Nanobody substitutions against a TfoX/Sxy family protein

The target is a TfoX/Sxy family protein from Acuticoccus.

Target sequence: MDEADLQDLFAPFGPVTVNRMFGGKGVWADGVMIALVAYGELYMKTDAANAPMFEGEAPFSFRRGEKTITTNLVKLPAACFDDADMLVRYAASSLEAARRSAAKKPPRRARRGVRKER

Starting nanobody binder, numbered sequentially along the chain: QVQLQESGGGLVQAGGSLRLSCAASGRTDSIINMGWFRQAPGTEREFVAAIRWSSGRTYYADSVKGRFTISIDKAKNTVYLQMNSLKPEDTAVYYCAALVVLEDGDVGIYWGQGTQVTVSS

Backbone model:
Amino acid sequence: MDEADLQDLFAPFGPVTVNRMFGGKGVWADGVMIALVAYGELYMKTDAANAPMFEGEAPFSFRRGEKTITTNLVKLPAACFDDADMLVRYAASSLEAARRSAAKKPPRRARRGVRKER
Amino acid sequence: QVQLQESGGGLVQAGGSLRLSCAASGRTDSIINMGWFRQAPGTEREFVAAIRWSSGRTYYADSVKGRFTISIDKAKNTVYLQMNSLKPEDTAVYYCAALVVLEDGDVGIYWGQGTQVTVSS
Repeated sequence: MDEADLQDLFAPFGPVTVNRMFGGKGVWADGVMIALVAYGELYMKTDAANAPMFEGEAPFSFRRGEKTITTNLVKLPAACFDDADMLVRYAASSLEAARRSAAKKPPRRARRGVRKER
Repeated sequence: QVQLQESGGGLVQAGGSLRLSCAASGRTDSIINMGWFRQAPGTEREFVAAIRWSSGRTYYADSVKGRFTISIDKAKNTVYLQMNSLKPEDTAVYYCAALVVLEDGDVGIYWGQGTQVTVSS
């Protein structure tokens, strides 16, 4: 799945940026990563709020030694490739999950001095 | 959770070689891939090379294939970039990067501070 395929897929949702992510591709909207292409599959960002929408879909996981490590990236349902309204709902849910994840990161500190309100 | 420290940058004549190192510390058991990106002034950061921690599988940008080699020493949690046949267009700040799984299952990227590589003609 190349960059043009990804931009065509997400077009009903809105503009996305695609970049090379080591051996795969990251899909970005509004400055946050909403999806990852790995091993020929497209995985969407999830969290507790949107995980029920992805029930039954496989998460991106890998082995590290004897452990299996499972991520919050979950395969996009196959129906989304042929249903733009469904694609929009799923992509929007992944954008919201990515925004919630970004909001957990520490804000800039007073070292900058100019941005004190928010 | 993961800290990355680059070393090995410097000034070299065209046709020369350099070897970059990137040592990872902290939660290194969460690393999926490590790799190198580079950025020249006035350009976007571009992918150079990557290695999958678990399998050792390697990936290269077309512009460096056959000239650069990425490798890993798992015992030292260190990734290397051997850069041969260097060209002036390889001049850039080289960043080590790690793709990692965070505590809640999120996937994130940690970046090193960067090391300057300058190739003179």

All structures and binding outcomes here are computed predictions, and none has been measured.

The first design is G105P, in CDR3, where the binder's Gly105 forms a backbone-to-backbone hydrogen bond with target Asn72. Probably, going by the prediction, G105P leaves the binder holding the target much less tightly. No reliable pose emerges. Proline lacks an amide hydrogen and restricts the backbone, and either feature could spoil the pairing with Asn72. The starting design remains the incumbent, the best so far.

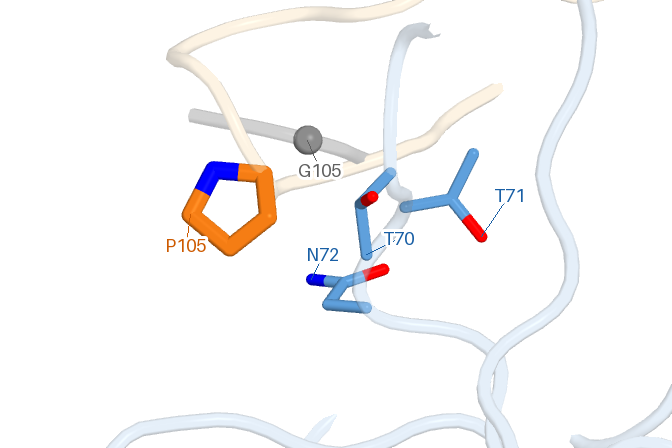
G105P near target Thr70, Thr71 and Asn72, with the old side chain gray, the new one orange and target residues blue. Only one of the repeated predictions is pictured each time, with dashes for its possible hydrogen bonds; the description keeps to bonds found in a majority of the models.

D106L replaces a CDR3 aspartate that forms a salt bridge with target Lys45 and hydrogen bonds to Asn72 and Ser101. D106L on the binder: predicted binding sharply down against the incumbent. The model cannot place this design with confidence. Leucine is similar in size but offers neither charge nor hydrogen bond acceptors, which likely leaves those polar target groups without a partner.

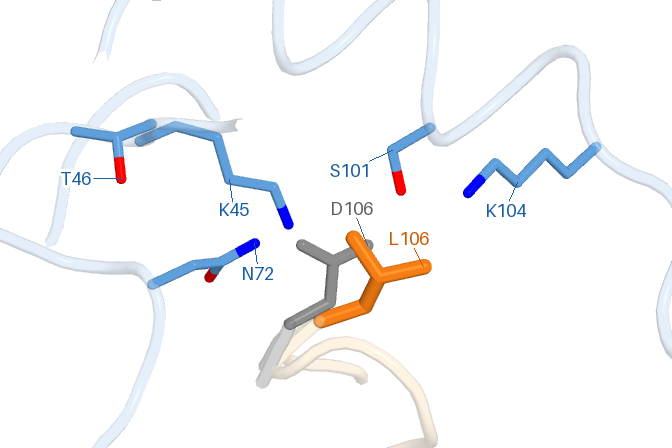
D106L with target Lys45, Asn72, Ser101 and Lys104.

I31L+R52Y alters CDR1 and CDR2. The binder's Ile31 hydrogen bonds through its backbone to target Arg64, and its Arg52 both rests against and hydrogen bonds to target Tyr39. For this pair, the model expects binding to fall. Leu31 keeps the backbone bond, while Tyr52 packs against Tyr39 without a hydrogen bond. The pose shifts, and binder Asn33 gains a bond to the backbone of target Phe22. Losing the Tyr39 bond is a plausible cost, though neither substitution is tested alone.

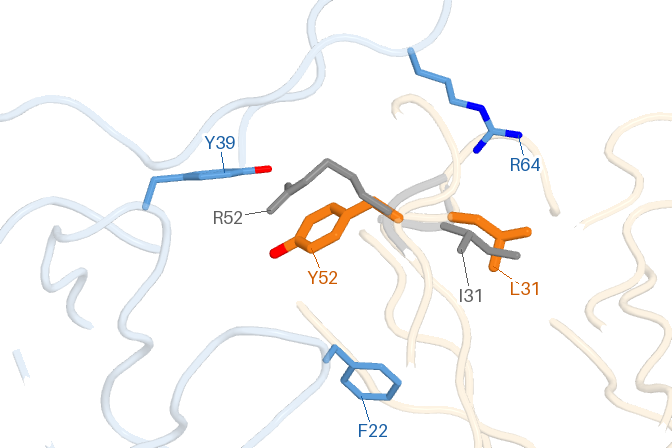
I31L+R52Y with target Phe22, Tyr39 and Arg64.

In D29E+L99Y, the outgoing Asp29 of CDR1 has a backbone hydrogen bond to target Arg64, and Leu99 of CDR3 lies against target Phe22. The resulting binder is predicted to be far looser than the incumbent. Its position on the target is uncertain. Several binder side chains already surround Phe22, so a tyrosine may crowd that space, but D29E could also contribute.

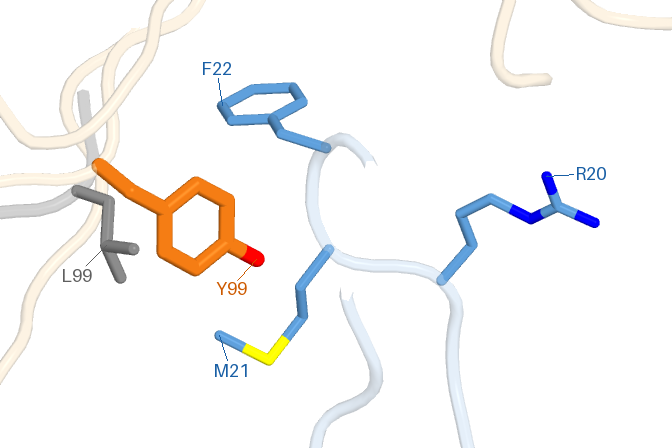
L99Y with target Arg20, Met21 and Phe22.

V101I enlarges a CDR3 valine that sits against target Phe62, Ile69 and Thr71. Checked in silico, it looks like a downgrade in binding. Ile101 touches the same residues, but the pose moves and binder Asn33 again bonds to the backbone of target Phe22. Valine may already fill this spot, so that an extra carbon displaces the binder.

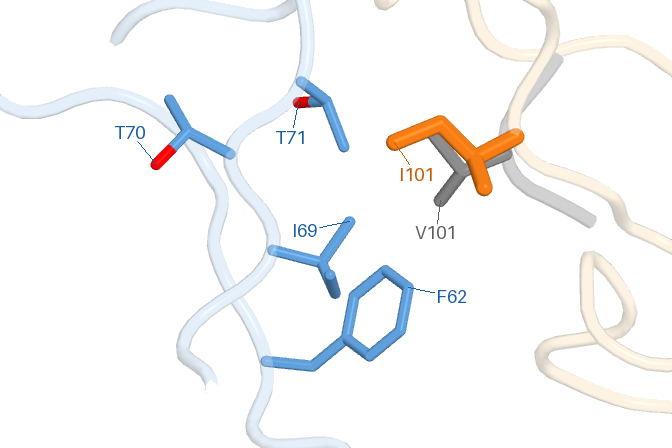
V101I with target Phe62, Ile69 and Thr71.

L99I+I109V changes two hydrophobic CDR3 residues, Leu99 against target Phe22 and Ile109 against target Met21. By the prediction, this binder should hold the target far less avidly than the incumbent. No dependable complex results. One substitution moves a branch point and the other shortens a side chain, so together they may loosen the fit around Met21 and Phe22.

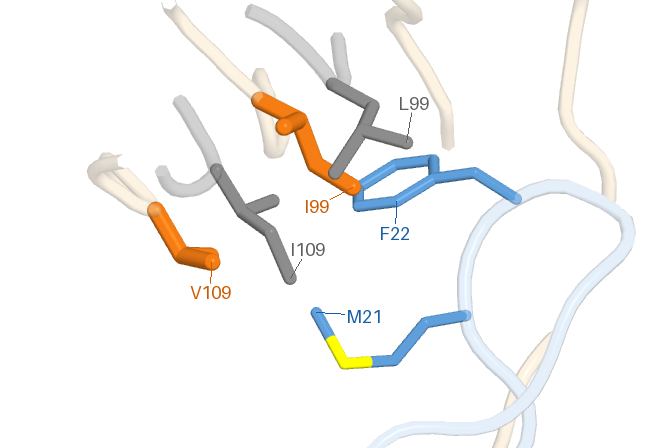
L99I+I109V with target Met21 and Phe22.

Y59F+V101I removes the hydroxyl from CDR2 Tyr59, which lies against target Gly23, and again enlarges the valine beside target Phe62, Ile69 and Thr71. The pair probably leaves the binder much less tightly bound, according to the model. The pose is unresolved. V101I alone cost less, which suggests that Y59F adds harm in this combination, although the contacts do not show why.

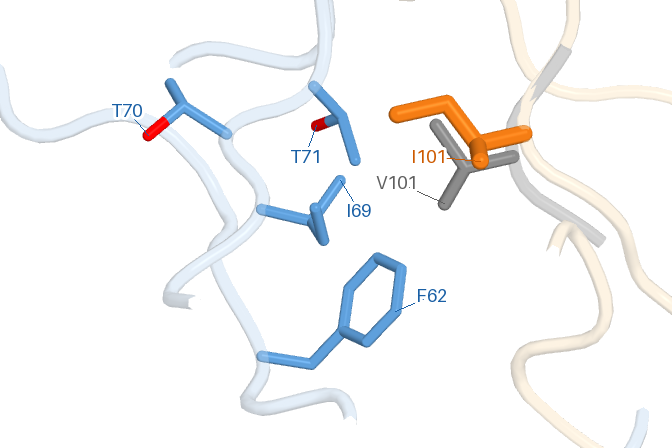
V101I, from Y59F+V101I, with target Phe62, Ile69 and Thr71.

M34I+W53E changes two residues at the margin of the interface: CDR1 Met34 only grazes target Phe22, and CDR2 Trp53 only grazes target Arg64. With these on the binder, predicted binding is up against the incumbent. Ile34 remains marginal, while Glu53 now packs against Arg64. An acid beside an arginine is a reasonable source of the gain, but no salt bridge appears and Ile34 could help indirectly. This design becomes the incumbent.

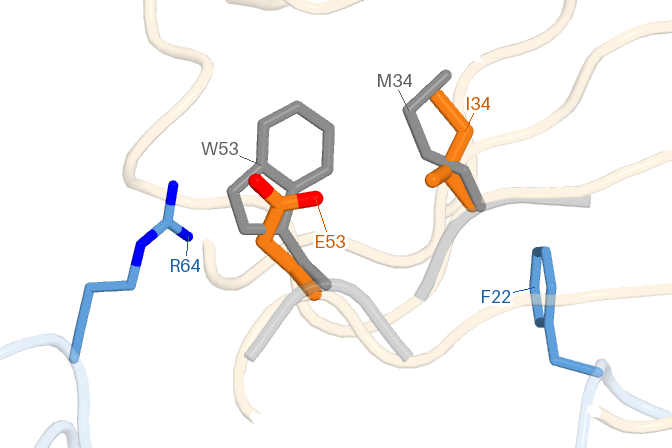
M34I+W53E with target Phe22 and Arg64.

I32F puts an aromatic ring in CDR1, where Ile32 lies against target Phe60 and Phe62. For I32F, the model expects binding to fall steeply. Phe32 keeps both neighbours, but the pose shifts. Binder Asn33 bonds to the backbone of target Phe22, binder Tyr59 packs against Phe22, and the backbone of binder Tyr60 bonds to target Arg20. The larger ring probably pushes the binder out of position, and the added contacts do not compensate.

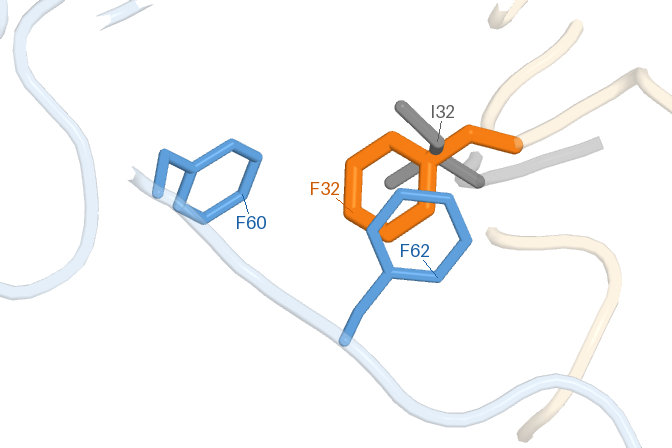
I32F with target Phe60 and Phe62.

N33R lengthens and charges a CDR1 residue that rests against target Phe22. Evaluated by the model, it gives a looser binder than the incumbent. Arg33 retains the packing and adds a hydrogen bond to the Phe22 backbone, again with a shifted pose. The long side chain may be hard to accommodate here. So far, each design with this extra bond has moved and lost ground.

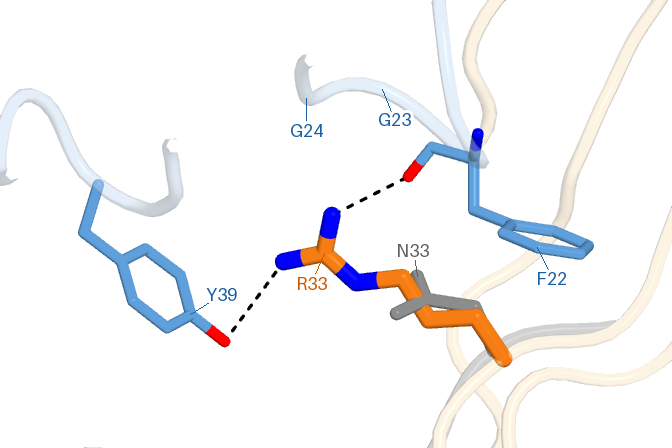
N33R with target Phe22, Gly23 and Tyr39.

N33D+G105N makes the same binder asparagine beside target Phe22 acidic, and adds a side chain to the glycine paired with target Asn72. Checked in silico, the pair looks like a binding upgrade. Asp33 stays against Phe22, and Asn105 keeps the backbone bond while packing against target Thr71, a contact binder Val101 gives up. Binder Ile109 gains packing with target Phe22 and a backbone pairing with target Glu117, while binder Arg45 comes near the like-charged target Arg115. The new Thr71 contact or the added negative charge near a basic target could explain the gain, and the two cannot be separated. Both substitutions join the incumbent.

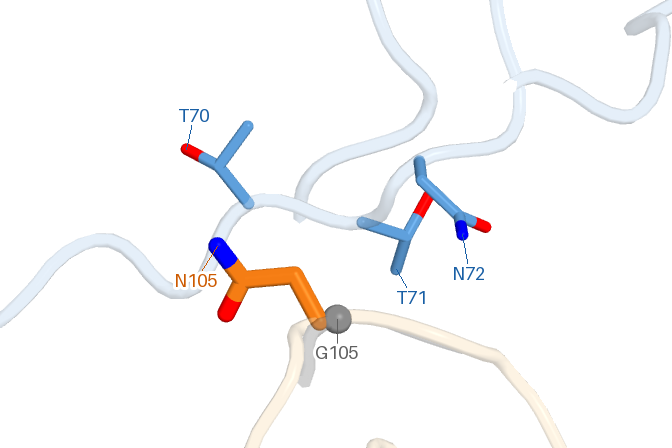
G105N with target Thr70, Thr71 and Asn72.

D106T+Y110R alters CDR3. Binder Asp106 now forms salt bridges with target Lys45 and Arg118, touches Asn72 and hydrogen bonds to Ser101, while binder Tyr110 lies against target Val114 and Lys116. This design should bind far less avidly than the incumbent, the model predicts. Thr106 hardly reaches Lys45, Asn72 or Ser101, and Arg110 finds no stable partner. Binder Asp104 loses its salt bridge to target Lys104, and binder Ile109 and Trp111 lose backbone pairings with target Glu117 and Arg115. As with D106L, removing the carboxylate is a likely cause, though an arginine near the target's basic tail may add to it.

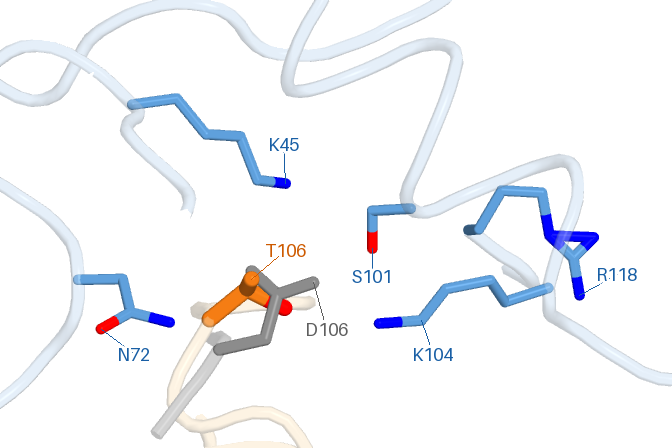
D106T with target Lys45, Asn72, Ser101, Lys104 and Arg118.

In D104G+I109V, binder Asp104 starts with salt bridges to target Lys104 and Arg118, and binder Ile109 packs against target Met21 and Phe22 and pairs with the Glu117 backbone. The pair probably loosens binding, on the model's estimate. Gly104 only brushes target Asn72, and Val109 retains just Phe22, although binder Asn105 picks up target Thr70. Both lost charge pairing and reduced hydrophobic reach could account for the decline.

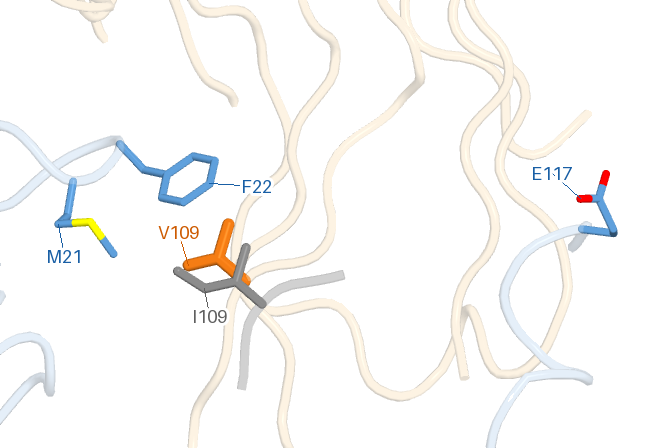
I109V with target Met21, Phe22 and Glu117.

D29S+N105G replaces the binder aspartate whose backbone bonds to target Arg64, and reverts Asn105, which touches target Thr71 and pairs with Asn72. With this pair on the binder, computed binding is down against the incumbent. Both backbone bonds survive, and binder Val101 regains Thr71 as position 105 leaves it. The result fits a useful role for the Asn105 side chain, but the lost charge at position 29 may matter too.

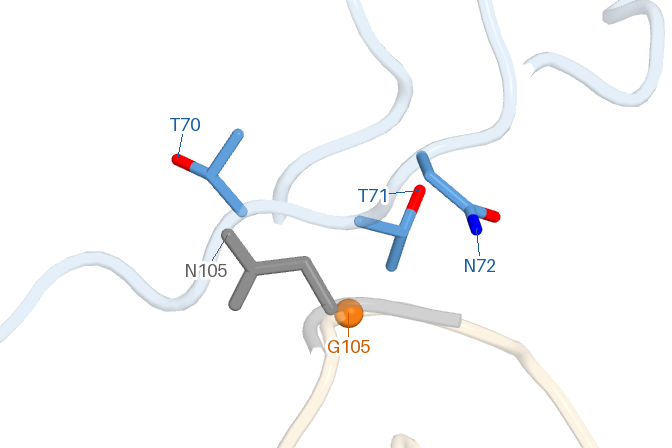
N105G with target Thr70, Thr71 and Asn72.

N105G+I109F combines that reversion beside target Thr71 and Asn72 with a ring in place of binder Ile109, which contacts target Met21, Phe22 and Glu117. For this design, the model expects a large fall in binding. Gly105 keeps only the Asn72 bond, and Phe109 keeps its hydrophobic neighbours but loses the Glu117 pairing. Also gone are the backbone bond from binder Thr28 to target Arg64, the packing of binder Tyr110 against target Val114, and the close approach of binder Arg45 to target Arg115. The ring may disturb the end of CDR3, compounding any cost of the reversion.

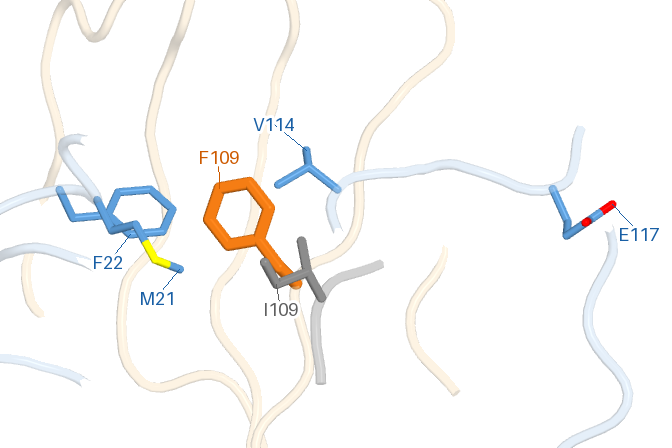
I109F with target Met21, Phe22, Val114 and Glu117.

G108Q adds a polar side chain to a CDR3 glycine that scarcely meets target Glu117 and Arg118. The resulting binder is predicted to be tighter than the incumbent. Gln108 hydrogen bonds to the backbone and side chain of target Ser101 and lies against Lys105. The pose shifts, bringing binder Phe37 against target Met21, binder Asn105 against target Thr70, and binder Asp106 into a salt bridge with target Lys104. Binder Thr28 loses target Arg64, and binder Ile109 loses target Phe22 and Glu117. Glutamine appears to anchor CDR3 to the helix carrying Ser101, probably a firmer partner than the target's tail. G108Q is carried forward.

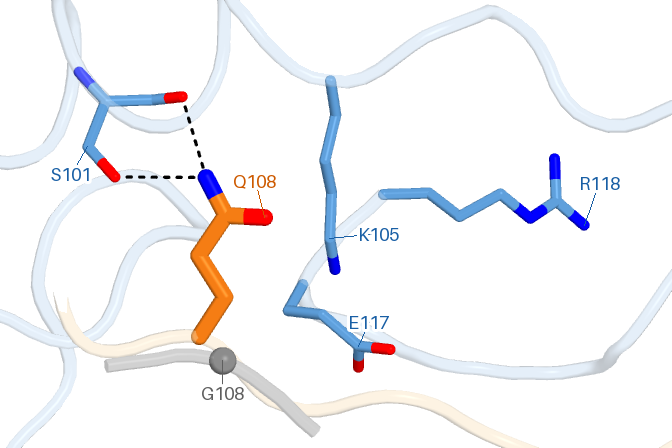
G108Q with target Ser101, Lys105, Glu117 and Arg118.

A97F enlarges the alanine at the base of CDR3, which sits against target Phe22. Checked in silico, it looks like a major downgrade in binding. Phe97 leaves Phe22 and only skims target Met21. Binder Phe37 also loses Phe22, which now meets binder Tyr59. Alanine probably leaves room for the target's ring, and phenylalanine takes that room away.

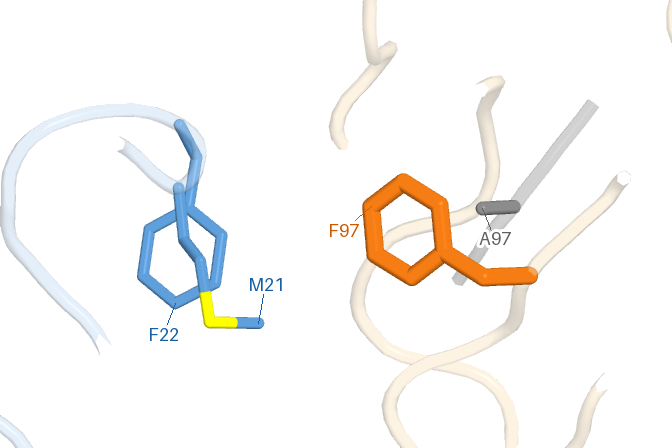
A97F with target Met21 and Phe22.

D33Q+D106L removes two binder acids: Asp33, against target Phe22, and Asp106, which has salt bridges to target Lys45 and Lys104 and hydrogen bonds to Asn72 and Ser101. The model indicates that this binder should attach far less avidly than the incumbent. It finds no convincing pose. D106L alone did the same to the starting design, so the result says little about Gln33.

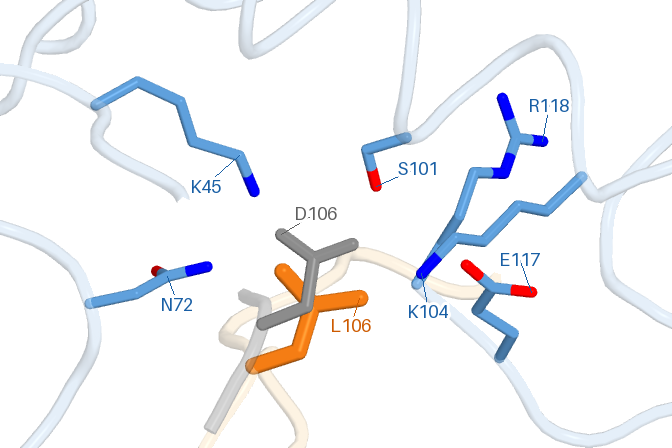
D106L with target Lys45, Asn72, Ser101 and Lys104.

A97E+V107K places charges at two nonpolar binder positions. Ala97 touches target Phe22, while Val107 packs against target Thr71 and Leu73 and bonds through its backbone to Lys45 and Asn72. The pair probably leaves the binder much less tightly bound, as modelled. No trustworthy pose forms. Glutamate may crowd Phe22 and bury a charge, and lysine would sit near target Lys45, so either could be responsible.

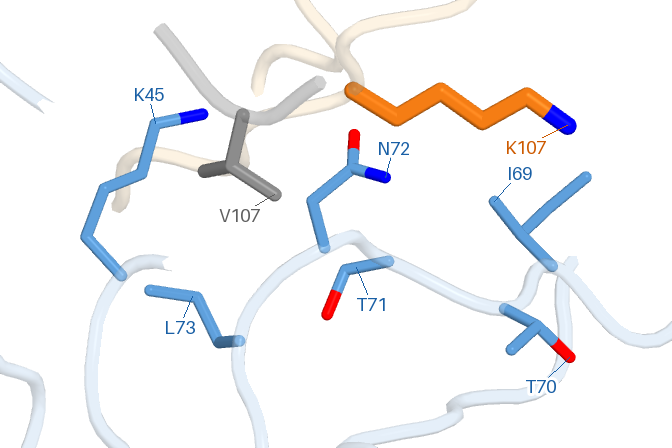
V107K with target Lys45, Thr71, Asn72 and Leu73.

The best design overall carries N33D+M34I+W53E+G105N+G108Q. It is predicted to bind far better than the starting nanobody, with a confidently modelled interface.

Final sequence: QVQLQESGGGLVQAGGSLRLSCAASGRTDSIIDIGWFRQAPGTEREFVAAIRESSGRTYYADSVKGRFTISIDKAKNTVYLQMNSLKPEDTAVYYCAALVVLEDNDVQIYWGQGTQVTVSS

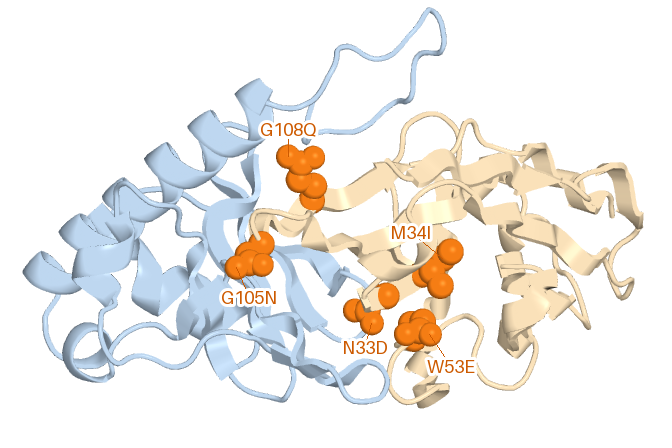
The final complex, with the target pale blue, the binder pale orange and side chains that differ from the start as orange spheres.

The predictions favor a binder that makes a close-fitting pocket for target Phe22, using Asp33, Phe37, Phe47, Ala50, Ala97 and Leu99, with position 97 kept small. They favor moderately sized aliphatic side chains nearby: binder Ile32 against target Phe62, Val101 against Ile69 and Thr71, Val107 against Thr71 and Leu73, and Ile109 against Met21, Trp28 and Met33. Binder Arg52 and Tyr59 are best retained at target Tyr39 and Gly23, though that evidence comes from paired substitutions.

On the polar side, the predictions favor binder Asp106 facing target Lys45, Lys104, Asn72 and Ser101, a backbone at binder position 105 able to pair with target Asn72, and binder Gln108 reaching target Ser101. Binder Asp104, Asn105, Asp33, Ile34 and Glu53 belong to the favored design, but none is tested in isolation. The things to avoid are proline at 105, loss of the acid at 106, and extra bulk at 32, 97 or 101, even where a larger side chain keeps its neighbours or brings new contacts.